The target was a DUF4286 family protein from Piscirickettsia, possibly a single domain of it. The site was mainly one helical face and a patch on another helix. The binder was a 116-residue nanobody, numbered sequentially rather than by an antibody scheme.

Target: MVIYQVNLTIDANIFNEYKAWLIPHMQEMLSFPGFLQADLCDDIETDININNETPTQNLTALYLLDSEQSLQYYFDHYAKPMRDDGIKKFGNHFRATRNILKISQSFTPESLNIR

Starting nanobody: QVQLQESGGGLVQPGGSLRLSCAASGDISSYYVMGWYRQSPGKQRELVATISRKGFTSHVYSVKGRFTISRENAKNAWYLQMNSLKPEDTGVYYCHALDEYGKSSWGQGTQVTVSS

Co-folded model of the target and the binder:
């Protein structure tokens, strides 16, 4: 299984609007082959970074997929129109960075075999 | 320009219920997403629930199972049913809509007070 992580830095003055857009965008991602789960994460400590020229606030979208092949299929068939919609609506008022993580081991309370 | 007006706020005891309504002056079937936000004293405005054009709903974890968003396209309205209200739910509730071009509309807010 893989995690597709999207780190978003959003201008503070459009953060609420961006978040409202992002929710149905993430829900639509679940319609694509191999997408198992999507989590929208806010920072626990809300930090508007005033040290920069434009204040910003962060969101993280976490997608769990069944395989690297499913993620590549998304990149090949769906990713461009999905990304283009956000750019069309919000222009340069957000930035995205991305990580692809392979899950090599998972641990749960049941895997501990305690009691 | 579409105008949004909230109604249904008020004072209620803990465990009580309220139903918020958002009336739009225009056709809501073209909105990309409609929602409810709240602002508690001393805090930033935060998302509570959304309903998309396709009918997908979302609720933040703090209200999941207690609040339900819904809509009636024929009435150009959407709603927030709030059950099992807690003092932490106190705040000004705003309806919000985002069109297909990324333009937002906001209501003026309705006060919800949950007080023992």
């Amino acid at each position: 299984m893989v995690i597709y992580q999207v780190n978003l830095t959003i201008d503070a003055n459009i953060f609420n609007e961006y978040k409202a857009w992002l929710i149905p965008h993430m829900q639509e991602m679940l319609s694509f082959p191999g997408f198992l789960q999507a989590d929208l994460c806010d920072d626990i400590e809300t930090d508007i970074n005033i040290n920069n020229e434009t204040p910003t606030q962060n969101l993280t979208a976490l997608y769990l997929l069944d395989s690297e092949q499913s993620l590549q299929y998304y990149f090949d068939h769906y990713a461009k129109p999905m990304r283009d919609d956000g750019i069309k609506k919000f222009g340069n008022h957000f930035r995205a960075t991305r990580n692809i993580l392979k899950i090599s081991q998972s641990f749960t309370p049941e895997s501990l075999n305690i009691r | 320009q579409v105008q949004l007006q909230e109604s249904g706020g008020g004072l209620v005891q803990p465990g009580g219920s309220l139903r918020l309504s958002c009336a739009a002056s225009g056709d809501i079937s073209s909105y990309y997403v409609m929602g409810w936000y709240r602002q508690s004293p001393g805090k930033q405005r935060e998302l509570v629930a959304t309903i998309s054009r396709k009918g997908f709903t979302s609720h933040v974890y703090s209200v999941k199972g207690r609040f339900t968003i819904s809509r009636e396209n024929a009435k150009n309205a959407w709603y927030l049913q709030m059950n099992s209200l807690k003092p932490e739910d106190t705040g000004v509730y705003y309806c919000h809509a985002l069109d297909e071009y990324g333009k937002s509309s906001w209501g003026q807010g309705t006060q919800v007070t949950v007080s023992s």

All structures and binding effects here were computed rather than measured, so they may be mistaken. Every mutation was in the nanobody and was made on the parent, the best design up to that point.

## Variant 1: Phe56Thr, Ser104Arg

Phe56 in CDR2 packed against target Gln27, while Ser104 in CDR3 grazed Glu17. The mutant complex was predicted to be much looser than the parent's. No reliable pose emerged, so either the lost ring or the bulky arginine could have been responsible.

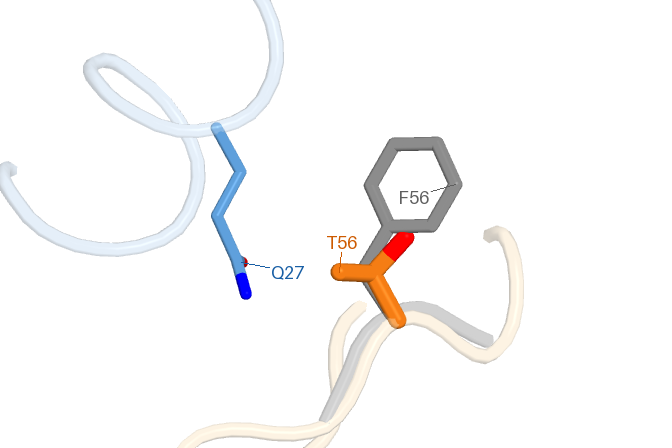
Phe56Thr overlaid on the parent's pose near Gln27, with the old side chain gray, the new one orange and target residues blue. These views use one predicted model apiece and draw its polar contacts as dashes; only those that persist from model to model count as bonds in the text.

## Variant 2: Val33Ala, Tyr101Val

Val33 in CDR1 rested on target Ala20 and Pro24, and Tyr101 in CDR3 brushed Lys89. Predicted binding deteriorated sharply. The binder's placement was uncertain, but trimming valine may have left a gap over those small nonpolar residues.

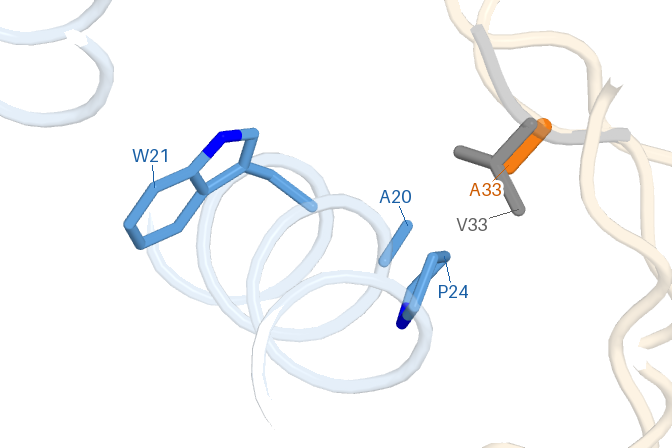
Val33Ala with target Ala20, Trp21 and Pro24.

## Variant 3: Phe56Lys, Leu98Phe

These replaced the ring against target Gln27 and the CDR3 leucine against Trp21. The variant was predicted to bind far worse. Without a dependable pose, I could only suspect that lysine lacked a flat packing face or that phenylalanine crowded Trp21.

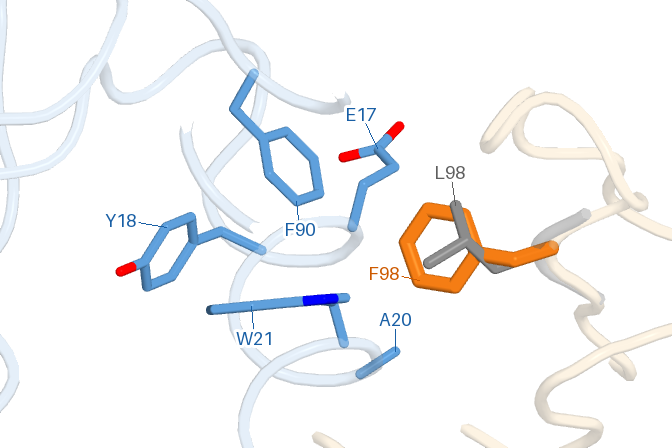
Leu98Phe overlaid on the parent's pose near target Glu17, Trp21 and Phe90.

## Variant 4: Tyr32Arg, Val33Thr

Tyr32 in CDR1 packed on target Trp21 and Pro24 and hydrogen-bonded to the backbone of Trp21 and His25, while Val33 covered Ala20 and Pro24. Modelled binding fell well short of the parent's. No clear pose was found. Both mutations added polarity over a largely nonpolar patch, a plausible cost.

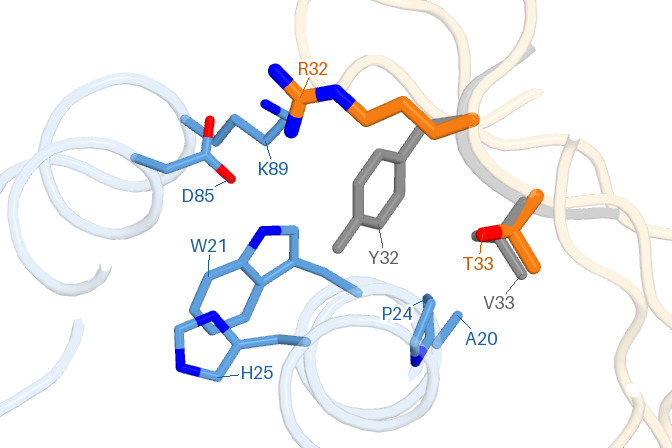
Tyr32Arg and Val33Thr overlaid on the parent's pose near target Ala20, Trp21, Pro24 and His25.

## Variant 5: Phe56Arg, Glu100Asp

Phe56 lay against target Gln27, and Glu100 in CDR3 made a backbone hydrogen bond to Lys89. Binding probably weakened greatly, according to the prediction. The pose was unresolved, though a third poor result without the ring at 56 suggested that it mattered.

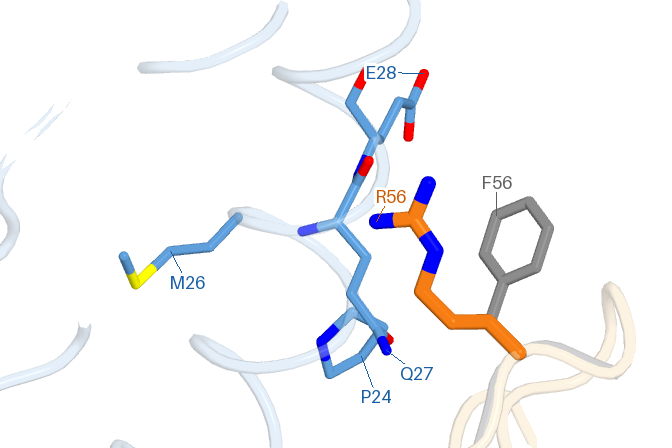
Phe56Arg overlaid on the parent's pose near target Pro24, Gln27 and Glu28.

## Variant 6: Leu98Phe, Tyr101Phe

Leu98 sat against target Trp21, whereas Tyr101 hardly reached Lys89. The computed complex was much looser than the parent's. It had no trustworthy pose. Tyr101Phe removed only a hydroxyl, making the added bulk at 98 the likelier culprit.

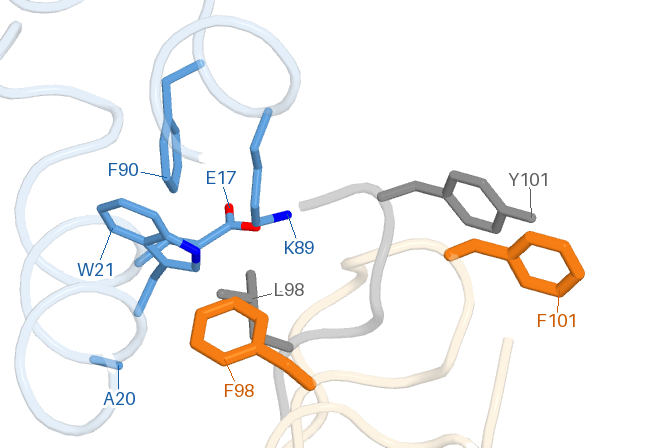
Leu98Phe and Tyr101Phe with target Trp21, Lys89 and Phe90.

## Variant 7: Thr57Asn, Tyr101Phe

Thr57 in CDR2 made a backbone hydrogen bond to target Gln27, and Tyr101 skimmed Lys89. Predicted binding remained comparable, and the parent was retained. Both contacts persisted, presumably because a backbone bond depends little on the side chain. Tolerance of Phe101 here pointed further toward Leu98Phe as the problem in variant 6.

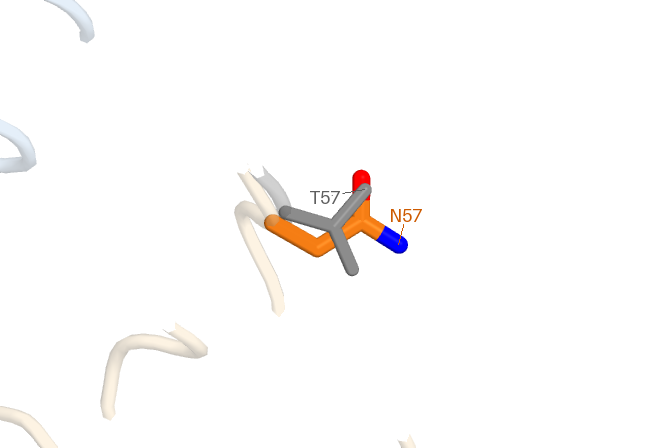
Thr57Asn, with no target residue close enough to draw.

## Variant 8: Leu98Ala, Gly102Val

Leu98 packed on target Trp21, and Gly102 in CDR3 made slight contact with Lys89. This variant was expected to bind much worse. Ala98 lost steady contact with the target, while Val102 packed on Trp21, Lys89 and Phe90. The new packing apparently could not replace the leucine, though valine may also have strained the loop.

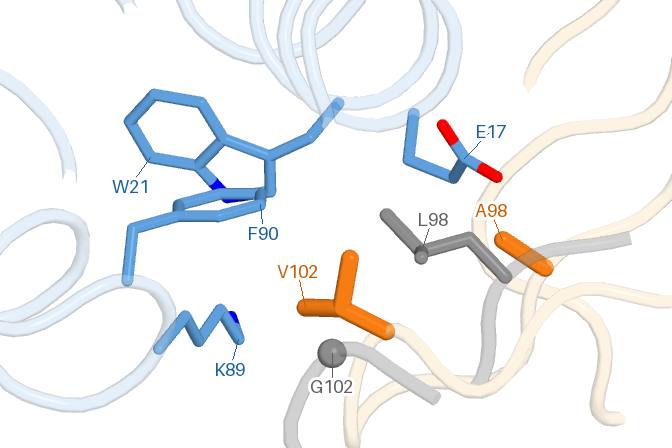
Gly102Val and Leu98Ala with target Trp21, Lys89 and Phe90.

## Variant 9: Leu98Val, Gly102Tyr

The same two positions changed, one resting on target Trp21 and the other just reaching Lys89. Predicted binding badly underperformed the parent's. No convincing pose formed. Larger and smaller residues at 98 had now both fared poorly, suggesting a close fit for leucine, although tyrosine might also have been too big.

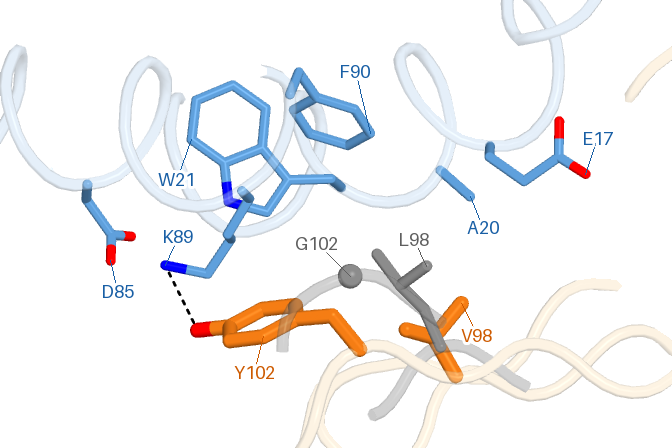
Leu98Val and Gly102Tyr with target Trp21, Lys89 and Phe90.

## Variant 10: Tyr32Leu, Ser52Phe

Tyr32 and the CDR2 residue Ser52 both contacted target Pro24, with Tyr32 also engaging Trp21 and His25. In the prediction, binding probably deteriorated severely. The pose was indeterminate. Leucine could not supply tyrosine's hydroxyl, and phenylalanine may have overfilled the space beside Pro24.

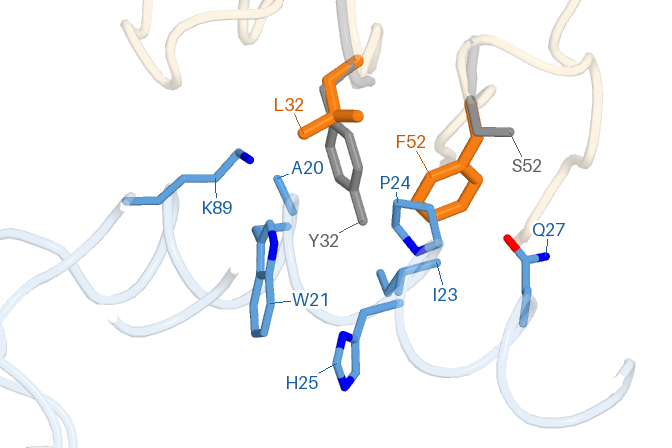
Tyr32Leu and Ser52Phe overlaid on the parent's pose near target Trp21, Pro24 and His25.

## Variant 11: Ser58Asn, Asp99Glu

Ser58 in CDR2 lightly touched target Ile23 and Gln27, as Asp99 in CDR3 did Lys89. The complex was predicted to be far looser than the parent's. No firm pose emerged, and such marginal contacts did not explain the drop.

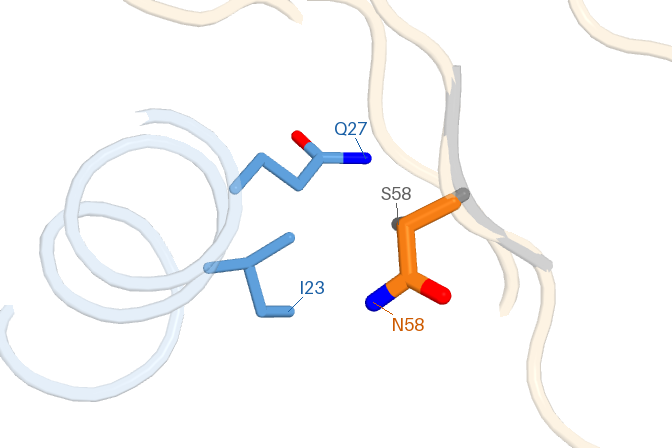
Ser58Asn overlaid on the parent's pose near target Ile23 and Gln27.

## Variant 12: Val33Phe, Phe56Arg

Val33 packed on target Ala20 and Pro24, and Phe56 on Gln27. Computed binding deteriorated steeply. The binder could not be placed reliably. Phenylalanine may have been too large against the helix, but Arg56 was already suspect.

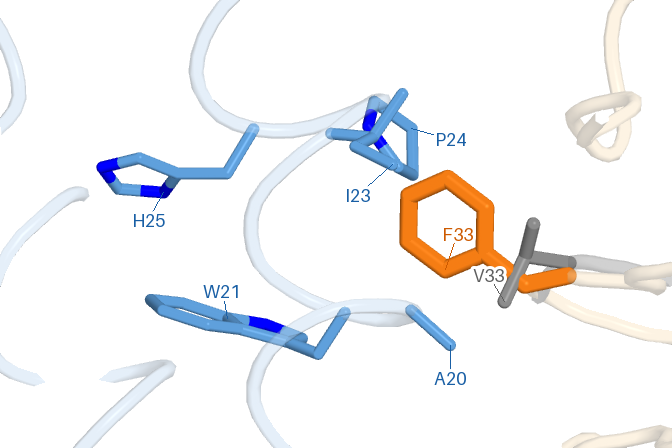
Val33Phe overlaid on the parent's pose near target Ala20, Ile23 and Pro24.

## Variant 13: Tyr31Phe, Phe56Trp

Tyr31 in CDR1 had no steady target contact, while Phe56 leaned on Gln27. The variant was predicted to bind better and became the parent. Phe31 still made no lasting contact, but Trp56 covered both Gln27 and Glu28. Its broader ring, lying against their methylene groups, was the likelier source of the gain, although it was not tested alone.

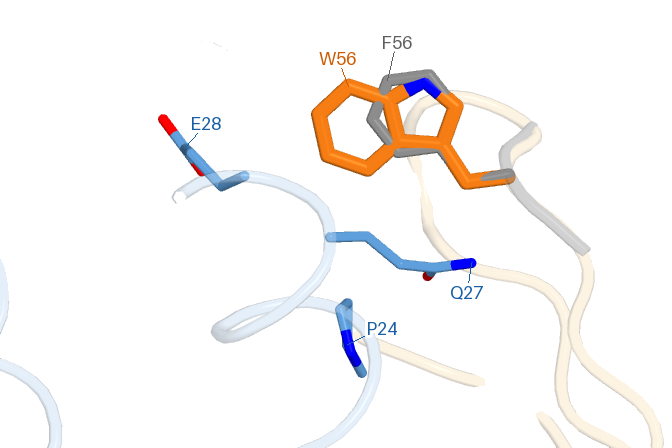
Phe56Trp with target Pro24, Gln27 and Glu28.

## Variant 14: Glu100Asp, Gly102Pro

Glu100 had its backbone hydrogen bond to target Lys89, which Gly102 only grazed. Modelled binding outperformed the parent's, and both mutations were carried forward. Asp100 lost the bond, but Pro102 packed on Lys89 and Phe90, and binder Leu98 and Ser104 gained packing on Glu17.

Proline may have stiffened CDR3 in a useful shape while adding nonpolar contact. Unlike Val102 and Tyr102, it also had Leu98 intact nearby. Neither mutation could be credited alone, but Asp100 was evidently tolerable, which pointed toward Arg56 in variant 5.

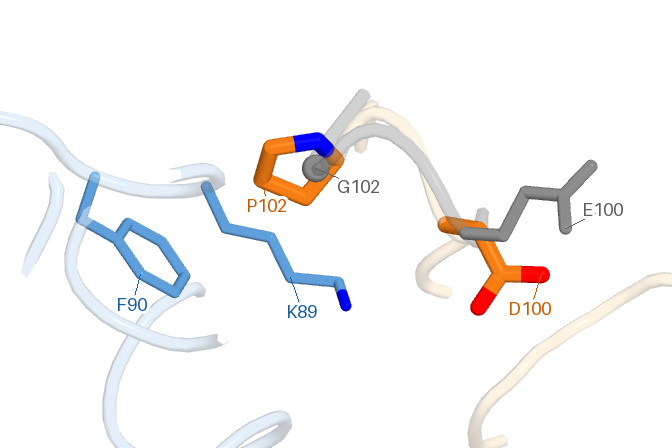
Gly102Pro and Glu100Asp with target Lys89 and Phe90.

## Variant 15: Asp100Tyr, Ser104Ile

Asp100 brushed target Lys89, while Ser104 now both packed on and hydrogen-bonded to Glu17. Binding probably worsened greatly, going by the model. Tyr100 remained marginal, and Ile104 kept the packing but lost the bond. Replacing a hydroxyl with hydrocarbon beside a carboxylate was a plausible cost, as was removing a negative charge near Lys89.

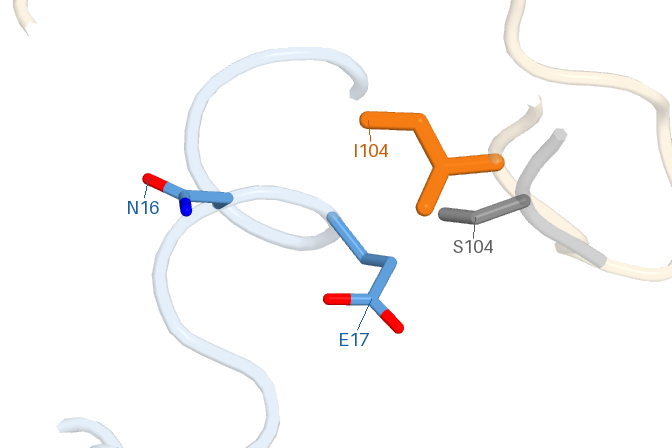
Ser104Ile with target Asn16 and Glu17.

## Variant 16: Tyr32Leu, Ser58Gly

Tyr32 still engaged target Trp21, Pro24 and His25, and Ser58 skimmed Ile23 and Gln27. The predicted complex was much looser than the parent's. Leu32 traded all of tyrosine's contacts for packing on Lys89, while Gly58 just reached Gln27. Binder Thr50 gained contact with Ile23, but framework Tyr37 lost Asn16 and Leu47 lost Lys19. The nanobody seemed to have shifted, perhaps because Tyr32 had anchored it.

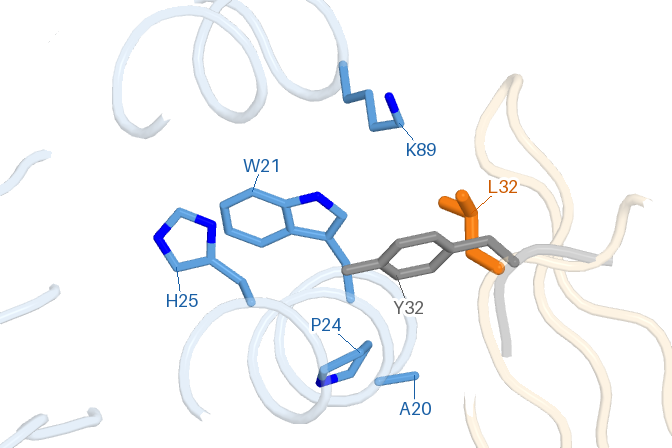
Tyr32Leu with target Trp21, Pro24, His25 and Lys89.

## What the predictions favored

The best design was variant 14, carrying Tyr31Phe, Phe56Trp, Glu100Asp and Gly102Pro. It had a confidently modelled interface and was predicted to bind far better than the start.

Final nanobody: QVQLQESGGGLVQPGGSLRLSCAASGDISSFYVMGWYRQSPGKQRELVATISRKGWTSHVYSVKGRFTISRENAKNAWYLQMNSLKPEDTGVYYCHALDDYPKSSWGQGTQVTVSS

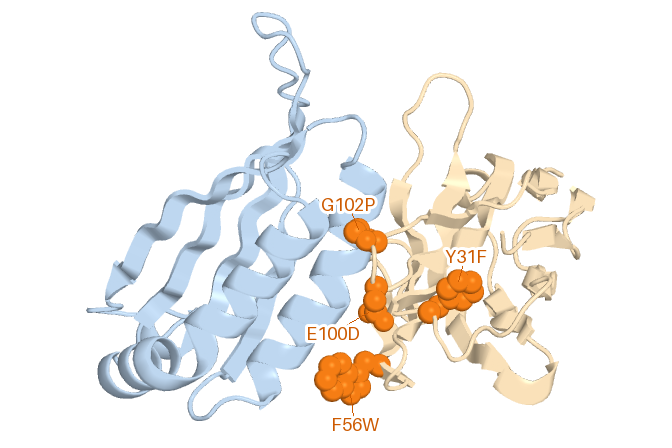
The final complex, with the target pale blue, the binder pale orange and the changed side chains as orange spheres.

Since mutations always came in pairs, individual preferences remained inferences. At the center, the predictions favored binder Tyr32 for packing and hydrogen bonding around target Trp21, Pro24 and His25, compact nonpolar Val33 over Ala20 and Pro24, small Ser52 beside Pro24, and Leu98 against Trp21 and Glu17.

Around that core, they favored a broad aromatic at 56 over target Gln27 and Glu28, proline at 102 against Lys89 and Phe90, and a small hydrogen-bond donor at 104 for Glu17. The final model also had a salt bridge from binder Lys54 to Glu28. Untested framework residues contributed too: Tyr37 and Trp106 met target Asn16, Leu47 met Lys19 and Ile23, and Gln44 hydrogen-bonded to Gln57.

Binder positions 31, 57, 100 and 101 accepted conservative changes. The predictions argued against replacing Tyr32, resizing Val33 or Leu98, putting a small or positively charged residue at 56, or placing bulky side chains at 52 or 104.